# Mutations in a minibinder against an Imm52 family immunity protein

The target is an Imm52 family immunity protein from Capnocytophaga, possibly a single domain of it.

Target sequence: MKYAKIESISIIWGARKESIESITDKVVTSLEHLSMRFPDIFSKFYCLGNNLQSSLKQEVFINKECITNILKEKLDKEDEAFGTRIGLWNGKKEYEEQASCSAKLGSYSQYLFNNFVLDLPKNTSYTLEEIKDTIFLLNKLFIGEEIKINGETQVSF

Starting binder sequence: RSNYTFLDYFKDFRDLVERSVPSLSEDEVEKIARQLAEEVIENGFSMANVIRLFLRQVRRARR

Folding the sequences together gives this model.
């Protein structure tokens, strides 16, 4: 095992034009998997924000309507080539239980990149073997070009 | 740099983009730099990783 404790996974790819409908489907699929695989961590999702109180009032439900609305709201107003963003967290009170997932999606500007980032709670200790199917699913879903685990780029997966 | 803000990242990325792609207009440089700074702030990438990923895209664009 290269890592005894997995804390962060990033799936990264280059410029790729995608419709809001397509990236909504991918986000919904990823969140459904996270909720099913890690029910104690991802029982609920909330929008990341500047303020804890306001963030906890914006629960996000895993369905096409909810996710589409967020992605449309975050669509870059200056240039469609910059795509959109979504940032979600699990709303846990204790810092060491907090987890998040965030993404940059649909960017096709040639100097930019896209990504999906999963940050697991500090109080968990998943091994690579325990999480590899999630990494594989996310990489296949987003057609990733690079996988990072705990900040380190993987040569092959 | 424990107190690095979005503006600090933006200035560093603006200088990087301008040097790396001198054919870009000032407006294009600033727009790209803002997006790169947002990857650090919003998605938690280290500055070094964003620089590496940006430079990879520059190399691909020169092909």
């Amino acid at each position: 095992m290269k890592y005894a404790k997995i804390e962060s996974i990033s799936i990264i790819w280059g410029a790729r034009k995608e419709s809001i409908e397509s990236i909504t489907d991918k986000v919904v699929t990823s969140l459904e998997h996270l909720s099913m695989r890690f029910p104690d961590i991802f029982s609920k999702f909330y929008c990341l924000g500047n303020n804890l109180q306001s963030s906890l009032k914006q629960e996000v439900f895993i369905n096409k309507e909810c996710i589409t609305n967020i992605l449309k709201e975050k669509l870059d107003k200056e240039d469609e080539a910059f795509g959109t963003r979504i940032g979600l967290w699990n709303g846990k009170k204790e810092y060491e239980e907090q987890a998040s997932c965030s993404a940059k999606l649909g960017s096709y500007s040639q100097y930019l990149f896209n990504n999906f980032v999963l940050d697991l709670p500090k109080n968990t200790s998943y091994t690579l073997e325990e999480i590899k199917d999630t990494i594989f699913l996310l990489n296949k879903l987003f057609i990733g070009e690079e996988i990072k685990i705990n900040g380190e780029t993987q040569v092959s997966f | 740099r424990s107190n690095y803000t979005f503006l600090d990242y933006f200035k560093d990325f603006r200088d990087l983009v301008e040097r790396s792609v001198p054919s870009l207009s000032e407006d294009e440089v600033e727009k790209i730099a803002r997006q790169l700074a947002e990857e650090v702030i919003e998605n938690g990438f280290s500055m070094a990783n964003v620089i590496r990923l940006f430079l990879r895209q520059v190399r691909r664009a020169r092909r």

All structures are predicted, and every change in binding comes from a computational model's assessment of them rather than from measurement.

## Trial 1: E38G

Binder E38, in helix 2, forms a salt bridge with target R85. With E38G, the modelled interaction gets much weaker, and no reliable pose emerges. Glycine removes the charge and tends to destabilize helices, and either effect could be responsible.

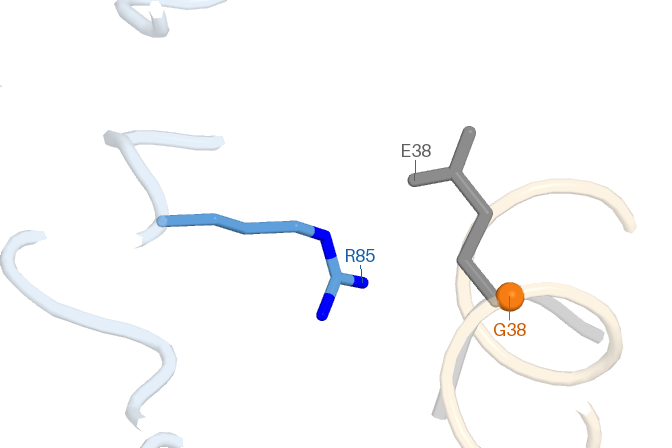
E38G overlaid on the parent pose near target R85, with the old side chain gray, the new one orange and target residues blue. Each close-up shows one of several predicted models, with close polar atoms joined by dashes; a bond that most other predictions lack is treated as absent in the text.

## Trial 2: E38K

E38K reverses the charge that pairs with target R85. The variant is far inferior by the score and cannot be placed with confidence. Lysine suits a helix, so the two results together suggest that the acid itself matters.

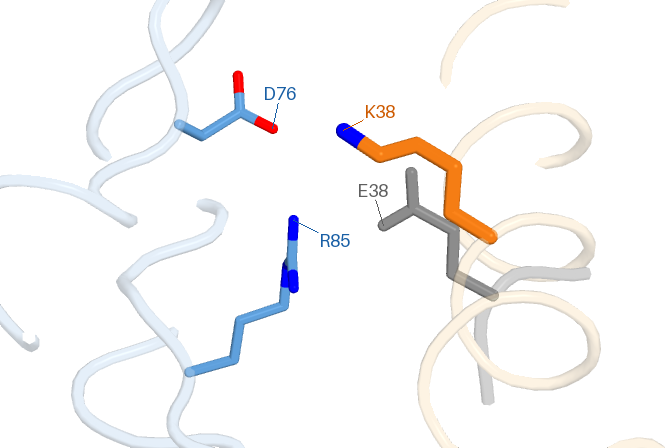
E38K with target D76 and R85.

## Trial 3: L53Y

L53Y alters a helix 3 leucine that rests against target I12 and F113. The modelled interaction weakens sharply, leaving the binding mode uncertain. This hydrophobic site may have too little room for a ring and its hydroxyl.

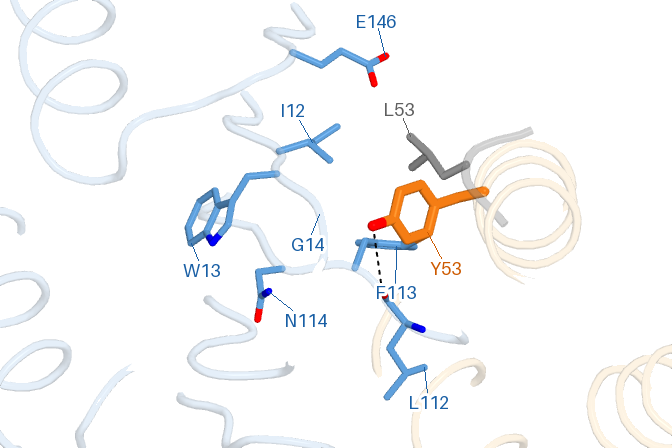
L53Y with target I12, F113, E146 and neighboring residues.

## Trial 4: V21R/R56Q

Binder loop residue V21 contacts target Y111, and R56 in helix 3 pairs with target E146. By the score, V21R/R56Q is far inferior, with no dependable pose. Adding charge to a hydrophobic contact and removing it from a salt bridge are both plausible causes.

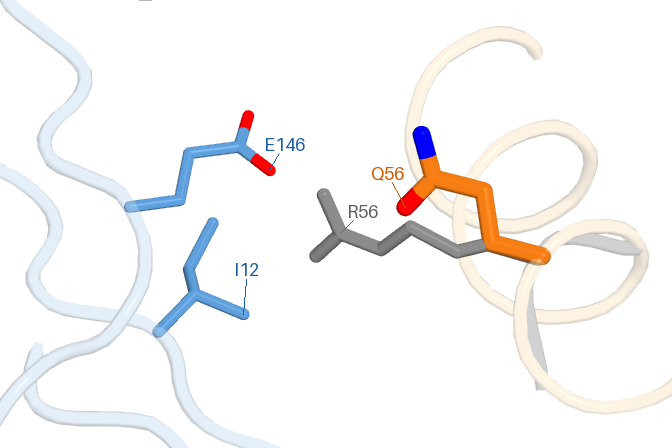
R56Q overlaid on the parent pose near target I12 and E146.

## Trial 5: A61K

A61, at the end of helix 3, lies against target Q110 and Y111. A61K makes the modelled interaction weaker. The binder adopts another pose, in which the lysine has no consistent partner. A long, charged side chain probably fits poorly where alanine allows a close approach.

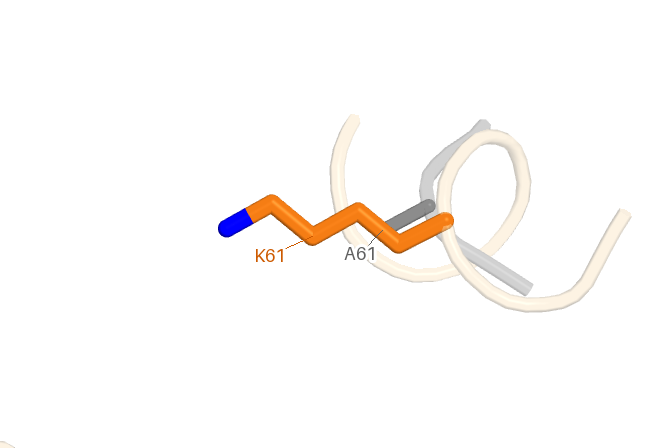
A61K with the parent binder overlaid on the new pose.

## Trial 6: R56K

R56K keeps the positive charge of the residue that bridges to target E146. The result is far inferior by the score, and the model settles on no trustworthy pose. Charge alone appears insufficient, perhaps because arginine reaches farther and can hydrogen-bond to both oxygens of a carboxylate.

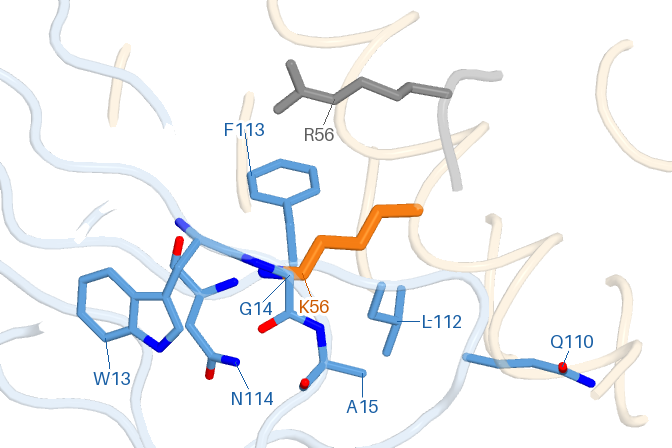
R56K overlaid on the parent pose near target W13, G14, A15 and L112 to N114.

## Trial 7: R52M/R60V

In helix 3, R52 pairs with target E146 and hydrogen-bonds to T153, while lying near the like-charged K148. Binder R60 pairs with target E145. The modelled interaction gets much weaker with R52M/R60V, and the pose is unresolved. Losing the salt bridges likely outweighs any relief of repulsion, though the two mutations cannot be separated.

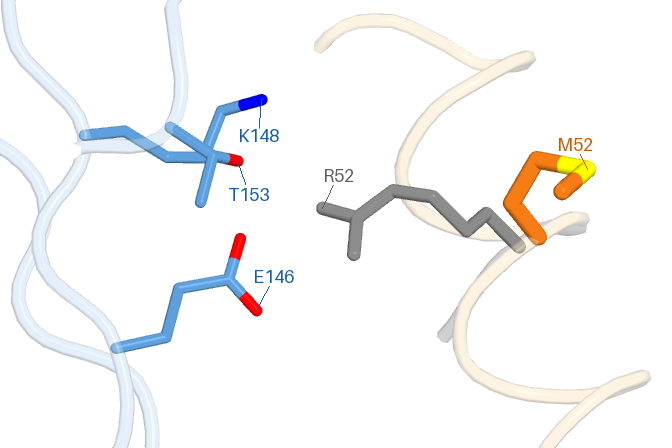
R52M overlaid on the parent pose near target E146, K148 and T153.

## Trial 8: N43Y/N49D

N43 in helix 2 hydrogen-bonds to target S102 and N115, and N49 in helix 3 to target K148. With N43Y/N49D, the modelled interaction gets much stronger, and the variant becomes the parent sequence.

Y43 lies on target S102 and A103 and hydrogen-bonds to R85 and the A103 backbone. D49 forms a salt bridge with target K148, which binder F45 now also touches, although binder E39 loses its bridge to target R85. Broader coverage of the target strands and the new charge pair may both contribute.

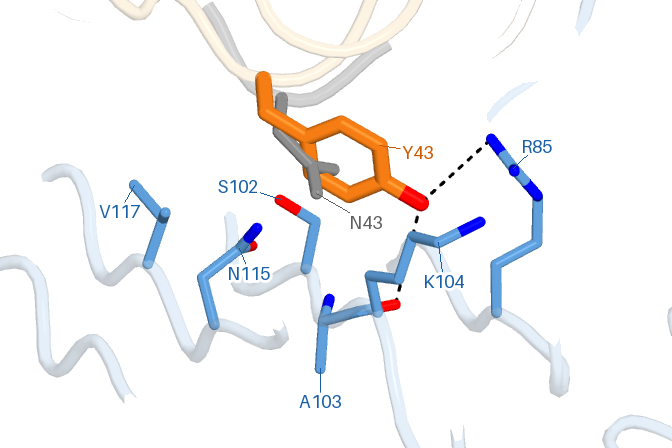
N43Y with target R85, S102, A103, K104, N115 and V117.

## Trial 9: V21I/D49Y

V21I/D49Y enlarges the valine against target Y111 and replaces the aspartate paired with target K148. The variant is inferior to the new parent sequence by the score. I21 keeps its contact, and Y49 meets target I12 and K148 and hydrogen-bonds to E146. Binder L53, however, loses target I12. The added contacts may not repay that loss and the missing salt bridge.

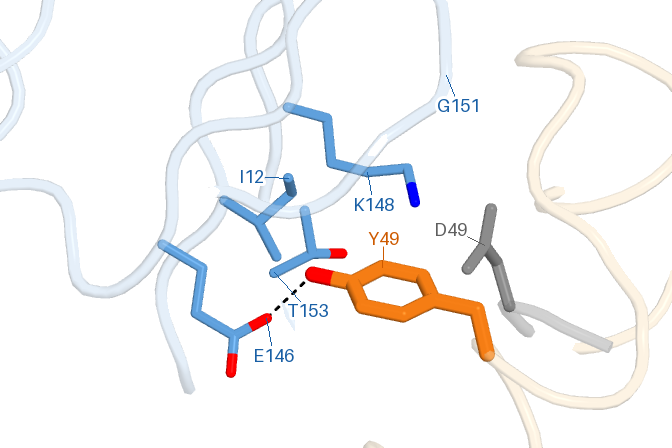
D49Y with target I12, E146, K148, G151 and T153.

## Trial 10: Q35I/F54Y

Q35 in helix 2 hydrogen-bonds to target D76, R85 and K104 and contacts F82 and L112. F54 in helix 3 touches target Y111. Q35I/F54Y greatly weakens the modelled interaction. I35 packs against target F82, K104 and L112 without hydrogen bonds, while Y54 stays on target Y111. The lost polar network is the likelier cause, but the added hydroxyl could also be costly.

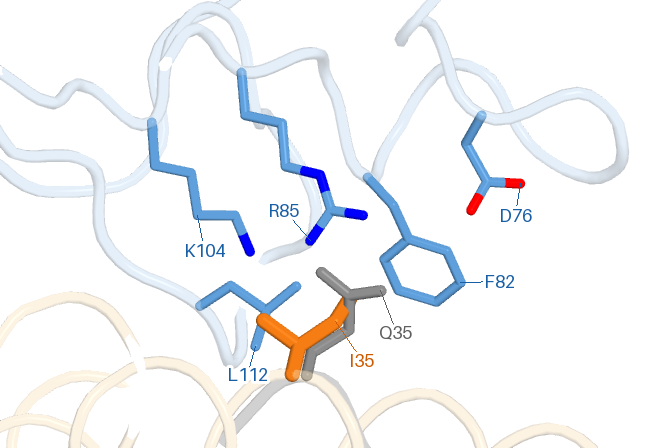
Q35I with target D76, F82, R85, K104 and L112.

## Trial 11: E28K/Q57D

E28 in helix 2 has no regular target partner. Q57 in helix 3 touches target Y111 and hydrogen-bonds to the backbone of Q110 and L112. The score rates E28K/Q57D inferior.

K28 gains a salt bridge with target D79, and binder K31 with target D76 and E78, while binder R34 and R56 lose theirs. D57 still touches target Y111 but makes no backbone hydrogen bonds, probably because it is shorter and lacks a side-chain donor.

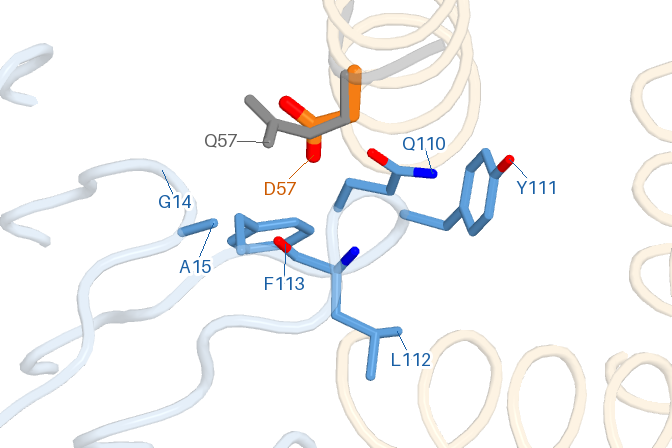
Q57D with target G14, A15 and Q110 to F113.

## Trial 12: E39I/Q57M

E39 in helix 2 contacts target F113 and hydrogen-bonds to N115, and Q57 holds the backbone around target Y111. Under E39I/Q57M, the modelled interaction becomes far weaker. The pose changes, and neither new residue keeps a stable contact. The lost hydrogen bonds may have helped to position the helices.

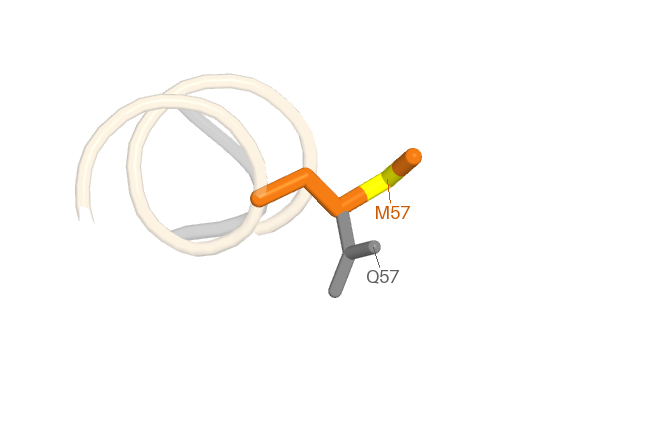
Q57M with the parent binder overlaid on the new pose.

## Trial 13: K31A

K31A shortens a helix 2 lysine that lies against target E78 and F82. This variant is superior by the score and becomes the parent sequence. A31 retains the contact with target F82, and binder E38 and Y43 both gain contacts with target K104. The lysine had no salt bridge in the parent, and a small, helix-favoring residue may let the helix settle more closely.

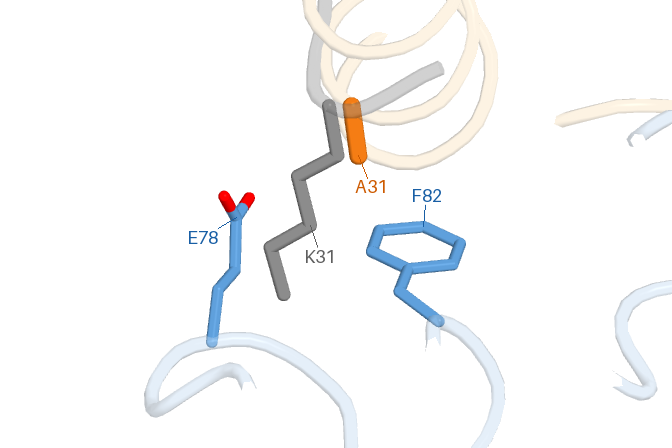
K31A with target E78 and F82.

## Trial 14: F45S/R60Y

F45, in the loop between helices 2 and 3, covers target S10, I12, N115, V117 and K148. Binder R60 pairs with target E145. The modelled interaction is much weaker for F45S/R60Y. S45 has no lasting contact, Y60 only grazes target E145, and binder E38 loses its salt bridges. Uncovering the strand surface probably hurts, though the lost arginine may share responsibility.

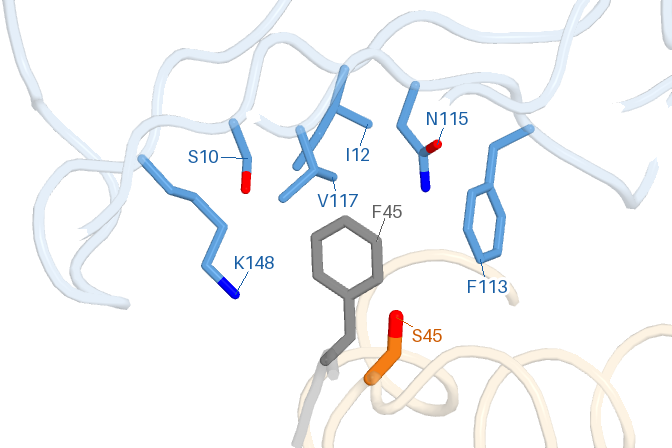
F45S with target S10, I12, F113, N115, V117 and K148.

## Trial 15: A31V/R56H

A31V/R56H changes the alanine on target F82 and the arginine paired with target E146. By the score, it is far inferior. V31 still touches target F82, but H56 finds no steady partner, and binder R34 loses target E78. Histidine is shorter and mostly neutral, and valine is less suited to a helix, so both may carry a cost.

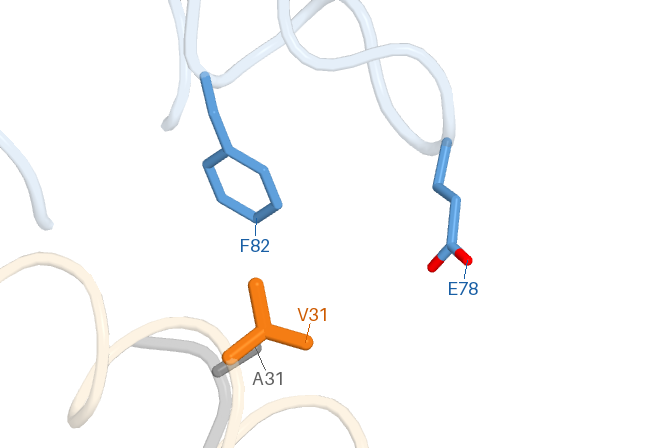
A31V with target E78 and F82.

## Trial 16: A31K/R56K

A31K/R56K restores lysine beside target F82 and again replaces the arginine that bridges to target E146. The modelled interaction gets weaker. K31 regains target E78, K56 hardly reaches E146, and binder Q57 loses its backbone hydrogen bonds. The result agrees with trials 6 and 13, in which lysine is the poorer choice at each position separately.

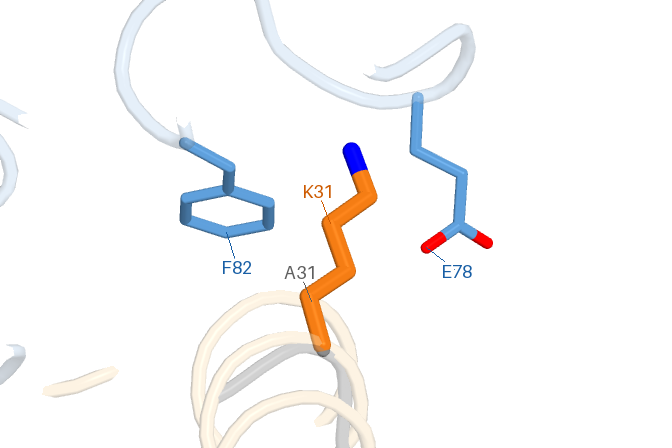
A31K with target E78 and F82.

## Trial 17: R34Q/E39D

In helix 2, R34 pairs with target E78, and E39 contacts target F113 and N115. R34Q/E39D proves far inferior by the score. Q34 makes no persistent contact. D39 keeps target F113 and pairs with K104, but the N115 hydrogen bond disappears, as does binder E38's bridge to K104. The new pairings, including binder E42 with target R85, apparently do not compensate.

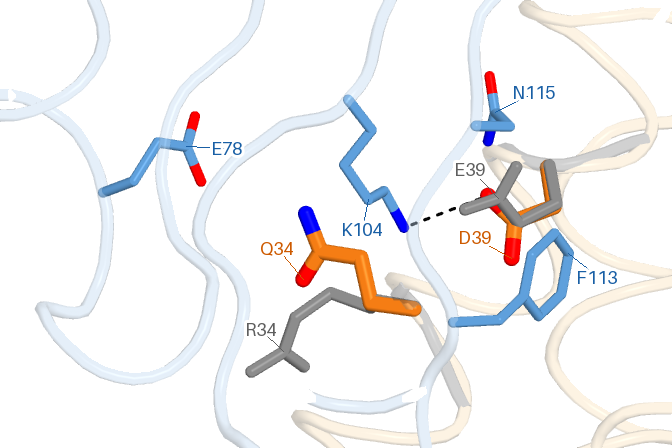
R34Q/E39D with target E78, K104, F113 and N115.

## Trial 18: E39Y/V40I

E39Y/V40I replaces the glutamate at target F113 and N115, along with its helix 2 neighbor, which has no regular target contact. The modelled interaction gets stronger, and this variant is carried forward as the parent sequence.

Y39 packs against target K104 and F113 and hydrogen-bonds to the F113 backbone. Binder F45 also reaches target F113, while E38 loses target K104. Tyrosine's combination of ring and hydroxyl may explain the gain, although I40, still without a target contact, could help within the binder.

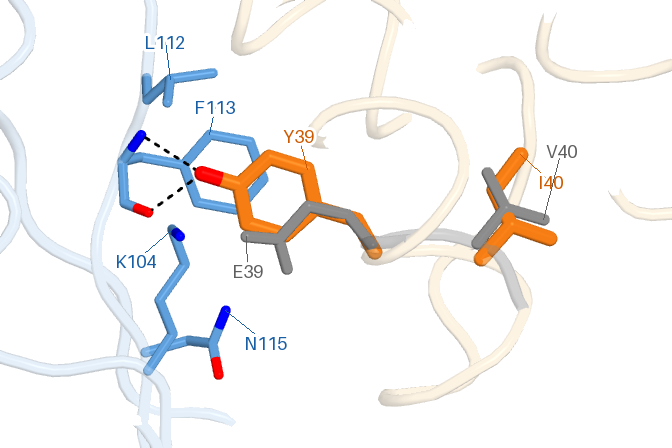
E39Y/V40I with target K104, L112, F113 and N115.

## Trial 19: Y39K

Y39K replaces the ring lying on target K104 and F113. The variant is far inferior by the score. The binder shifts to a different pose, where K39 holds no contact. Lysine likely forfeits the aromatic packing and may be repelled by target K104 and R85.

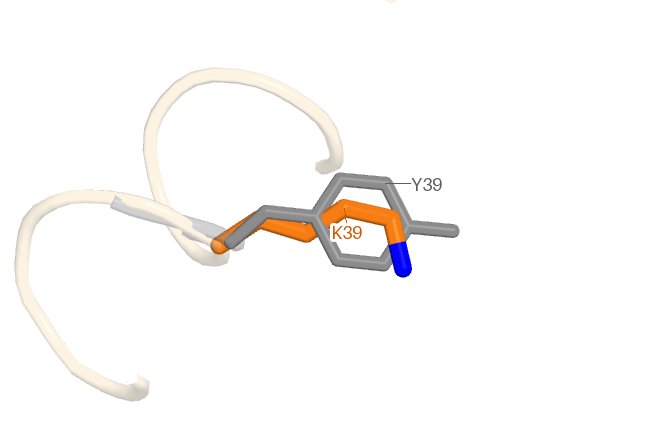
Y39K with the parent binder overlaid on the new pose.

## Final design and target preferences

The best design comes from trial 18 and carries K31A/E39Y/V40I/N43Y/N49D. It is far superior to the starting binder by the score, and its interface is predicted with confidence.

Final sequence: RSNYTFLDYFKDFRDLVERSVPSLSEDEVEAIARQLAEYIIEYGFSMADVIRLFLRQVRRARR

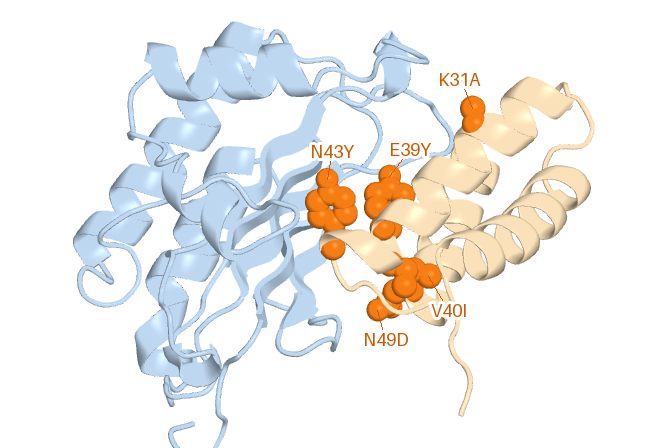
The final complex, with the target pale blue, the binder pale orange and the mutated side chains as orange spheres.

The predictions favor aromatic binder residues over the target's strands and adjoining F113: tyrosines at 39 and 43, which also hydrogen-bond to the target backbone, and phenylalanine at 45. Leucine is preferred to tyrosine at 53, against target I12 and F113. Alanine suits 31 beside target F82, and 61 beside Q110 and Y111. Binder V21, L24, I32, F54 and V58 give target Y111 a hydrophobic surround.

The favored polar contacts are specific. Binder E38 and D49 meet target R85 and K148, while arginines at 34, 52, 56 and 60 meet target E78, E146 and E145. Glutamines at 35 and 57 supply hydrogen bonds to target D76 and K104 and to the backbone flanking Y111. Single mutations support E38 and R56 directly, whereas evidence for the others comes from paired mutations.

The predictions disfavor lysine at binder positions 31, 38, 39, 56 and 61, glycine at 38, and variants that give up established hydrogen bonds or salt bridges for nonpolar side chains.